Student: The binder covers a surface made of strands, helices and neighbouring loops on a tail fiber assembly protein from Burkholderiaceae.

The target is: MGQKYARLDDERRIVSFYDEAFHSKAEIPEGVVKISDDDHAALLDGQSQGKCMALCEQGRPAFVEHRPRSIEEVLDVARRKRKRLLDESDRIVTRHRDQVDEGIATTLTDEQYRDVLRYRRELRDLPDQPGFPNIEWPAAPGT

The starting minibinder is: SKFRVTLKDGDEIKTKEINGNGEKLELYSKEGGKFAFSLKKKKDEVFVTWESENTGSTTEPPEPSLEEAAEQLRKNVKYTLGADLTIEEVD

The two are predicted to dock like this:
Amino acid sequence: MGQKYARLDDERRIVSFYDEAFHSKAEIPEGVVKISDDDHAALLDGQSQGKCMALCEQGRPAFVEHRPRSIEEVLDVARRKRKRLLDESDRIVTRHRDQVDEGIATTLTDEQYRDVLRYRRELRDLPDQPGFPNIEWPAAPGT
Amino acid sequence: SKFRVTLKDGDEIKTKEINGNGEKLELYSKEGGKFAFSLKKKKDEVFVTWESENTGSTTEPPEPSLEEAAEQLRKNVKYTLGADLTIEEVD
């Protein structure tokens, strides 16, 4: 273990750590703050409990409130969830259509299949709802 | 070396293998959360880099063993994604 450093943003939140044993001088940016091995361990412990790591003006561990997520971050999270739900339902629809086309017994009844199609329509329309993404998500049928 | 990464998110279990040369793995929760990390093994030491959209932190601490690296990742993945991560080395 070599000398450890923390890189801070304008609000003294920790952006990254460096260690001379593992990072060359060229990899360590200017303006980093020296931290001890004990302080590094304390910061990581706080982070694992969900705290946001910072340094006080004396260069010791501090923990601050997380910034609110940006609207773009919130939208990205919601879009990923919507895509996952649509992708999962694709497999159900494809299986049903294949069964019908082969003329074999379907896993879903006609009513259950229509419920899946309604669910998919609701998912597709979610971005148009007022207040998206702070909305009630439709429940998957038969769950 | 290769590592087998398993993510359990409720009833959903996903397993992926990554190289221990710094290959990045992105994990996603059912709720759309994202957590990314990489593993680099040098001799017996495991180096972990990770980031999360929810916590906003990126760290590159070297961990002296896979067990310690896996425990740190498990805690942060649990906090960030609400999911259970396990890592094992594949011979």

Where do they meet?

Tutor: The binder rests on target Phe17 and Phe22, crosses target Gln47, and reaches a positive patch formed by target Arg80, Lys81 and Arg84. All structures and binding effects here are a prediction model's presumably reasonable guesses, not measurements.

Student: What does K34L/E60I do to the binder?

Tutor: It ranks worse than the start. Binder Lys34 and Glu60 only graze target Arg80 and Phe17, and the variant cannot be placed reliably, so the cause is unclear.

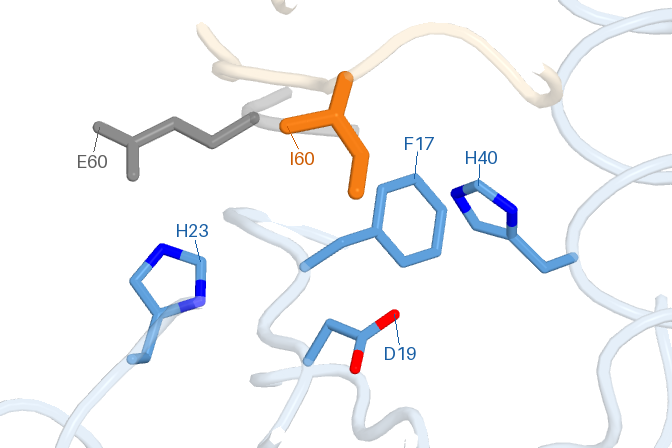
E60I overlaid on the earlier pose near target Phe17 and His40, with the old side chain gray, the new one orange and target residues blue. Here and below, any dashes link polar atoms that lie close in one sampled model; a bond that most other predictions lack is treated as absent in the text.

Student: And E63F?

Tutor: Computed binding goes up sharply, making this the best design so far. Both side chains merely brush target Leu44, so direct contact explains little. Removing a charge beside leucine may help, and elsewhere a repulsion between binder Glu12 and target Glu88 disappears.

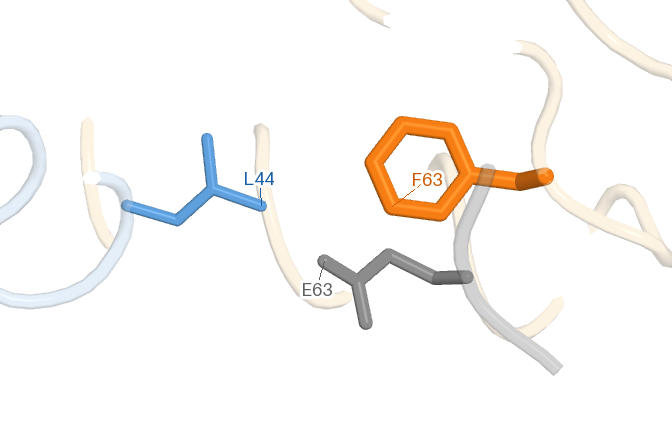
E63F beside target Leu44.

Student: What if E53W/T55N is added?

Tutor: That ranks far worse, with no dependable pose. Binder Glu53 normally forms a salt bridge with target Arg80, while binder Thr55 sits against target Cys52 and His66. Tryptophan cannot keep that bridge, though either edit could be responsible.

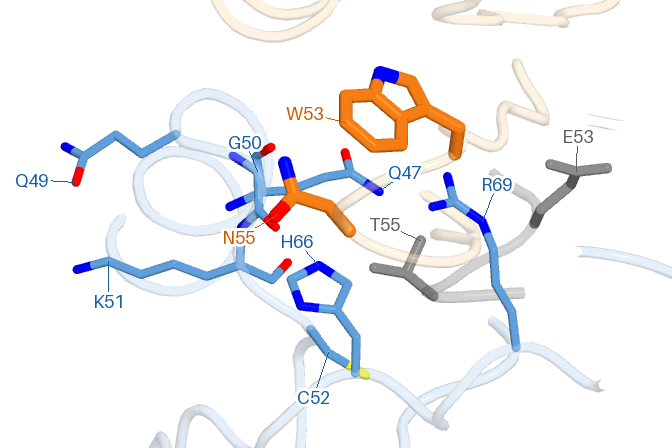
E53W/T55N overlaid on the earlier pose near target Cys52, His66 and Arg69.

Student: How about N54Y/P61T?

Tutor: It is expected to enhance affinity, and both edits carry forward. Binder residue 54 exchanges packing on target His66 for target Arg69, adding a backbone hydrogen bond with target Arg67. Binder residue 61 keeps target Phe17 and trades target His40 for Leu44. Threonine suits a strand better than proline, which may contribute.

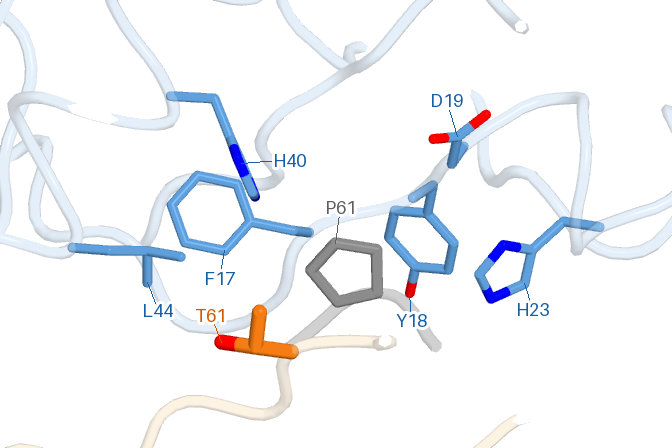
P61T among target Phe17, His40 and Leu44.

Student: What happens with W50K?

Tutor: It is predicted to destabilize the complex greatly. Binder Trp50 lies against target Gln47, whereas lysine makes a hydrogen bond there, apparently a poor substitute for the broad ring. Binder Thr59 also loses contact with target Ile14 and Phe17.

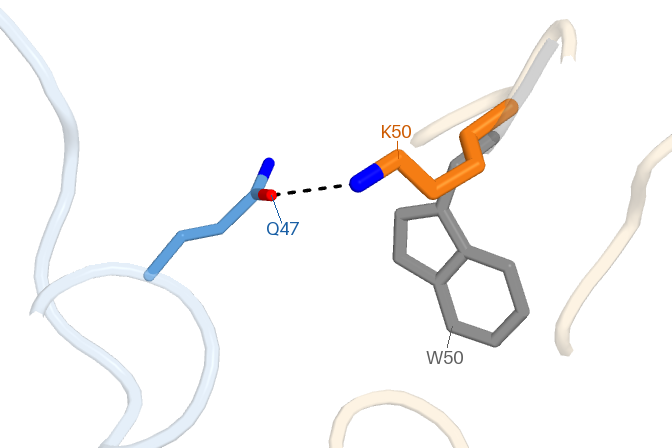
W50K beside target Gln47.

Student: And Y28K/K34H?

Tutor: This design ranks far worse, and its placement is uncertain. Binder Tyr28 normally rests on target Arg80, which binder Lys34 only skims. Replacing the ring with a positive charge beside arginine is a plausible cost.

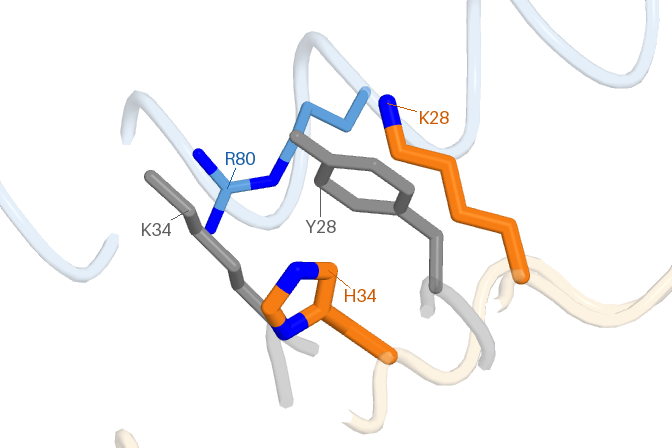
Y28K/K34H overlaid on the earlier pose beside target Arg80.

Student: What about T55D/Q72D?

Tutor: Computed binding drops steeply. Binder Asp55 gains hydrogen bonds to target His66 and Arg67, replacing one to target Arg13. However, binder Asp72 loses glutamine's packing and hydrogen bond with target Leu44, perhaps because it is too short.

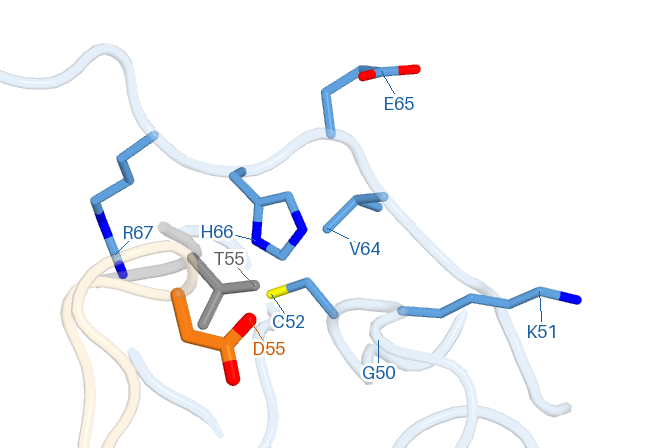
T55D near target Cys52, His66 and Arg67.

Student: How does G32A/P64D fare?

Tutor: It is computed to be unfavorable. Binder residue 64 still touches target Phe22, but binder Ala32 loses glycine's backbone hydrogen bond to target Arg80. Binder Tyr28 and Lys30 also release target Arg80 and Arg84, suggesting that a methyl group disturbs this turn.

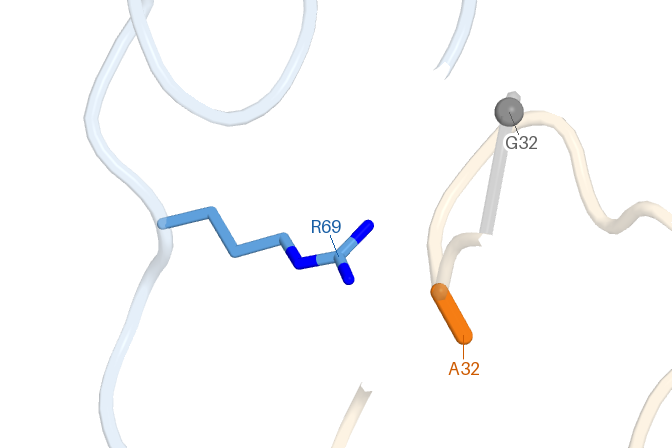
G32A near target Arg69, with the old binder overlaid on the new pose.

Student: And the charge reversals E12K/K34D?

Tutor: The ranking hardly moves. Binder residue 12 loses a salt bridge to target Arg91, while binder Asp34 settles against target Val77. Target Arg84 lets go of binder Lys30 and pairs with binder Glu26, so gains may offset losses. Neither edit is kept.

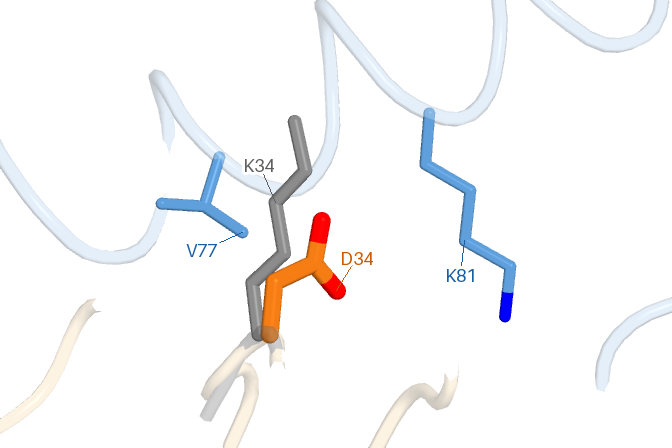
K34D near target Val77 and Lys81, with the old binder overlaid on the new pose.

Student: What does T55Y/E60G do?

Tutor: Computed binding stays level, and the pair is set aside. Binder residue 55 moves from target Arg13 and Cys52 to target His66. Binder Gly60 retains the hydrogen bonds with target Val15 and Phe17, which join backbone to backbone and need no side chain.

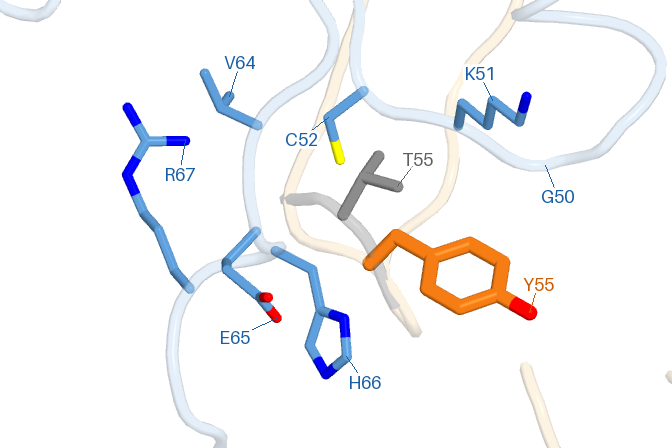
T55Y near target Cys52 and His66.

Student: And Y28N/T59P?

Tutor: It is expected to reduce affinity greatly, and no reliable pose emerges. Binder Thr59 normally nestles among target Ile14, Val15, Phe17 and Met53, hydrogen bonding to the backbone of the first. Proline lacks the hydroxyl and may distort the strand, while Y28N removes the ring from target Arg80.

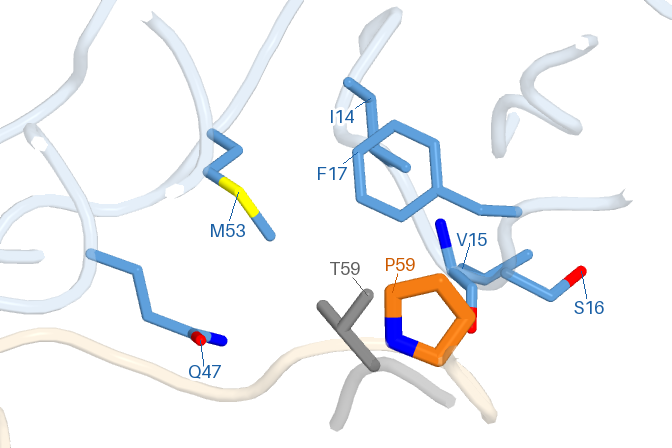
T59P overlaid on the earlier pose near target Ile14, Val15, Phe17 and Met53.

Student: What about E45D/Y54M?

Tutor: It ranks about the same and is not kept. Binder Asp45 still meets target Phe22. Binder Met54 only grazes target Arg67 and Arg69, so tyrosine's closer contacts seem dispensable.

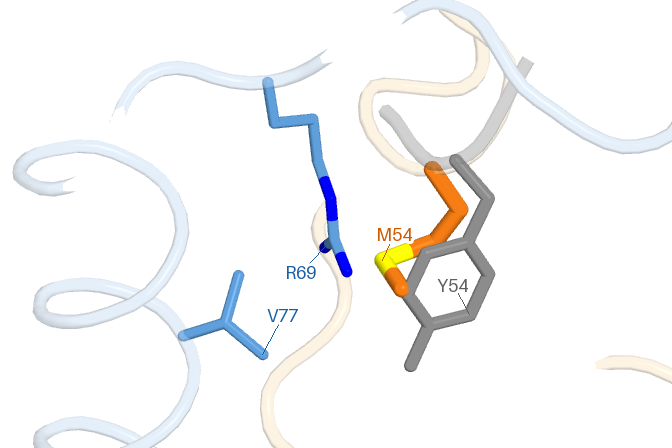
Y54M near target Arg69 and Val77.

Student: And K42T/E60Q?

Tutor: It is computed to be neutral, so the best design so far stands. Binder Gln60 preserves the backbone pairing. Binder Thr42 loses lysine's salt bridge with target Glu27, which apparently contributes little.

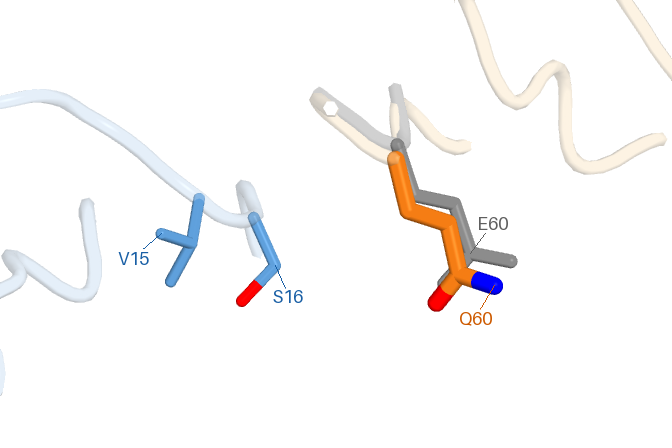
E60Q beside target Val15 and Ser16.

Student: How does E45A/Q72F compare?

Tutor: It ranks worse. Binder Ala45 still touches target Phe22, and binder Phe72 lies against target Leu44 and Gln47. The ring cannot make glutamine's hydrogen bond to the target Leu44 backbone, a loss shared with Q72D that may matter in both.

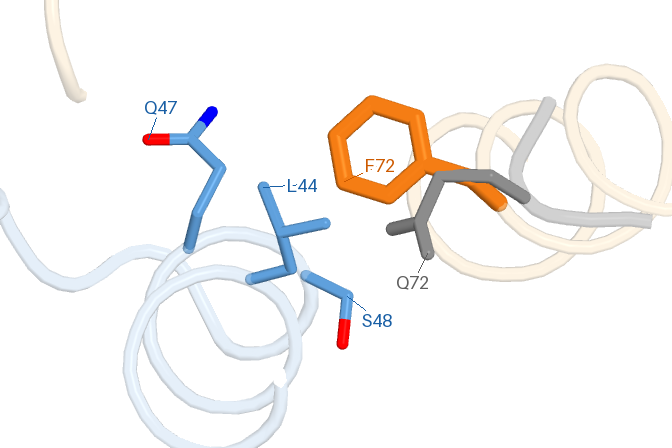
Q72F near target Leu44, Gln47 and Ser48.

Student: What happens with G33N/E60T?

Tutor: The pair is predicted to stabilize the complex and joins the best design so far. Binder Gly33 scarcely reaches target Val77, whereas asparagine hydrogen bonds to target Arg69. Binder Thr60 keeps the backbone pairing, and binder Thr55 gains a backbone bond with target Arg67. Either the new bonds or threonine's preference for strands could help.

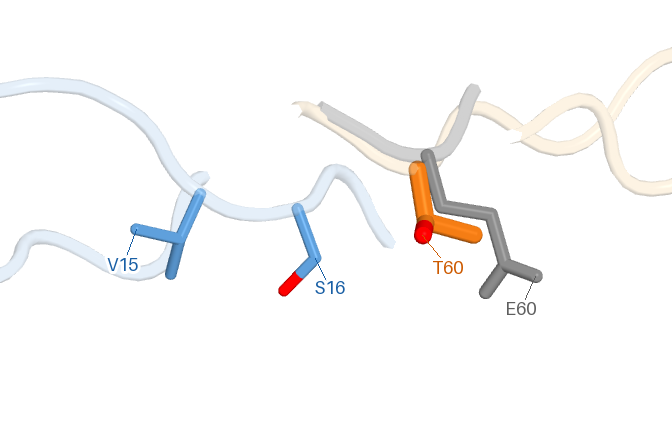
E60T beside target Val15 and Ser16.

Student: And E31K/F47H?

Tutor: Computed binding goes down. Binder residue 47 stays against target His23, but binder Lys31 loses glutamate's salt bridge and packing with target Lys81. Like charges probably keep the two lysines apart.

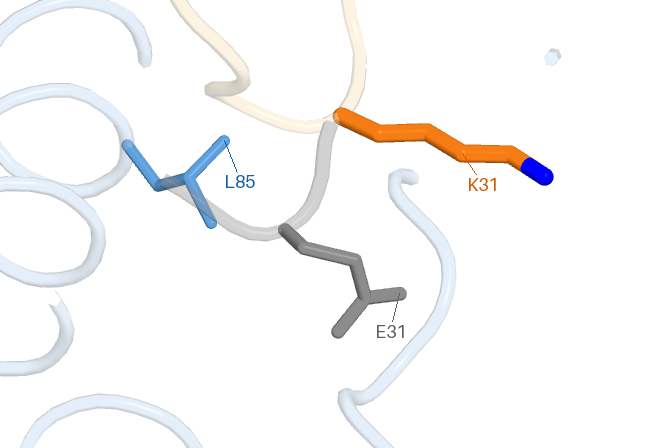
E31K near target Leu85, with the old binder overlaid on the new pose.

Student: What about K30E/P62D?

Tutor: Expected affinity is essentially unchanged, and neither edit is kept. Binder residue 30 holds target Arg84 through packing and a backbone bond with either charge. Binder Asp62 trades target Phe17 for Tyr18 and adds hydrogen bonds to target Asp19 and His23, perhaps just repaying the cost of burying a charge.

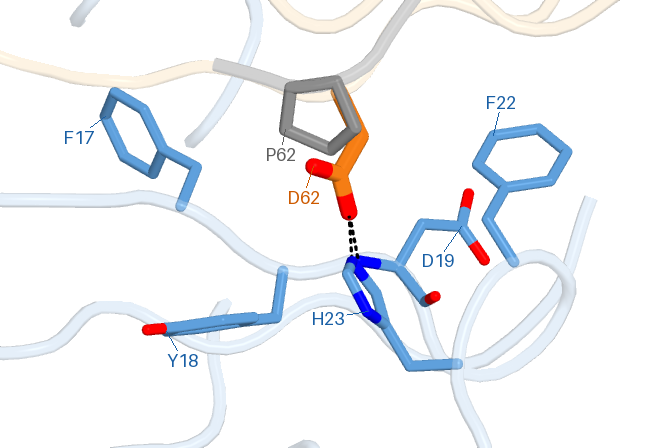
P62D among target Tyr18, Asp19, Phe22 and His23.

Student: And S57Q/T59F?

Tutor: That is computed to be strongly unfavorable. Binder residue 57 makes little contact either way. Binder Phe59 keeps target Val15 and Met53 but loses target Ile14 and Phe17, and binder Thr60 loses its bond with target Val15. The bulky ring may pry the strands apart.

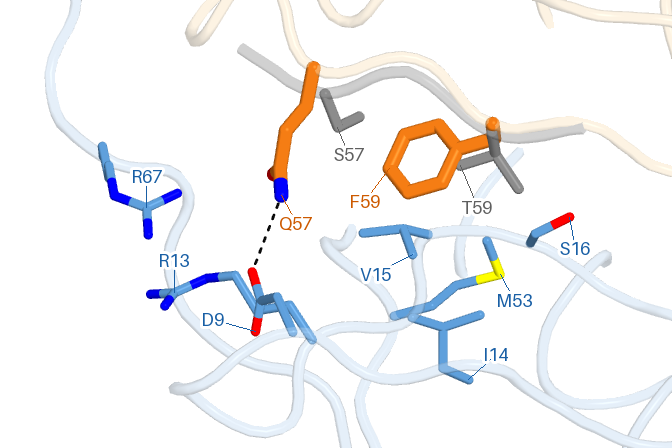
S57Q/T59F near target Ile14, Val15 and Met53.

Student: What does E31L/E45Y do?

Tutor: It ranks far worse. Binder Leu31 and Tyr45 still touch target Lys81 and Phe22, respectively, but the salt bridge is gone. Together with E31K, this suggests the negative charge matters, although neither design isolates it.

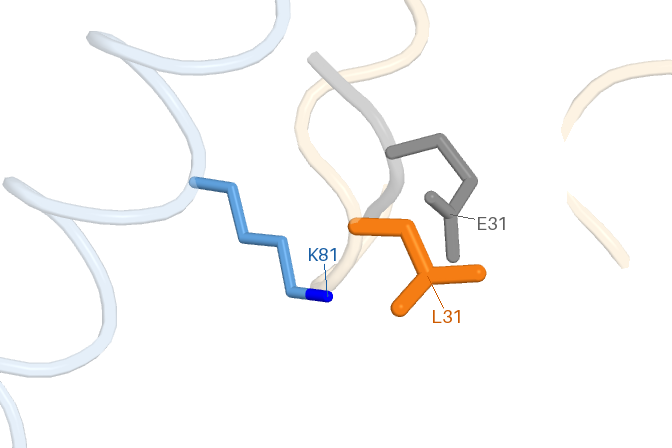
E31L beside target Lys81.

Student: Which design is best overall?

Tutor: The one carrying G33N/N54Y/E60T/P61T/E63F, which ranks far better than the start and has a confidently predicted interface.

Its sequence is: SKFRVTLKDGDEIKTKEINGNGEKLELYSKEGNKFAFSLKKKKDEVFVTWESEYTGSTTTTPFPSLEEAAEQLRKNVKYTLGADLTIEEVD

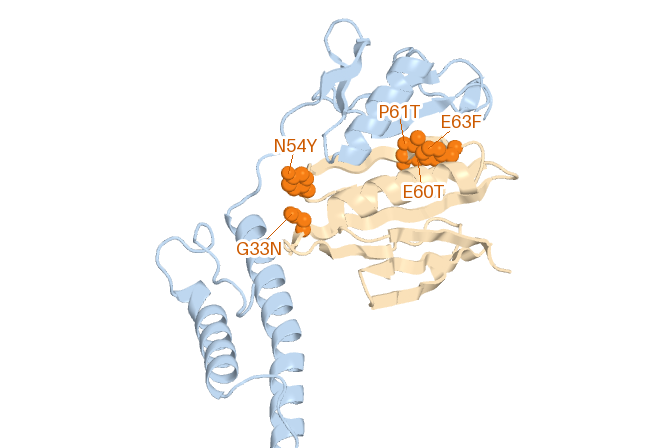
The final complex, with the target pale blue, the binder pale orange and side chains that differ from the start as orange spheres.

Student: What does this target want from a binder?

Tutor: The predictions favor a binder strand paired with target Val15 and Phe17, with compact threonine at binder position 59 and phenylalanine rather than glutamate at 63. Threonines at 60 and 61 and asparagine at 33 belong to favorable pairs, although 60 also accepts glycine or glutamine.

Around that strand, they favor binder Trp50 against target Gln47 and, less certainly, binder Gln72 reaching target Leu44. The target's positive patch appears to suit binder Tyr28, Gly32 and the acids Glu31 and Glu53.

They argue against proline or a large ring at binder position 59, losing the rings at 28 and 50, and removing those two acids. Only positions 50 and 63 are edited alone, so the other preferences remain inferences from pairs.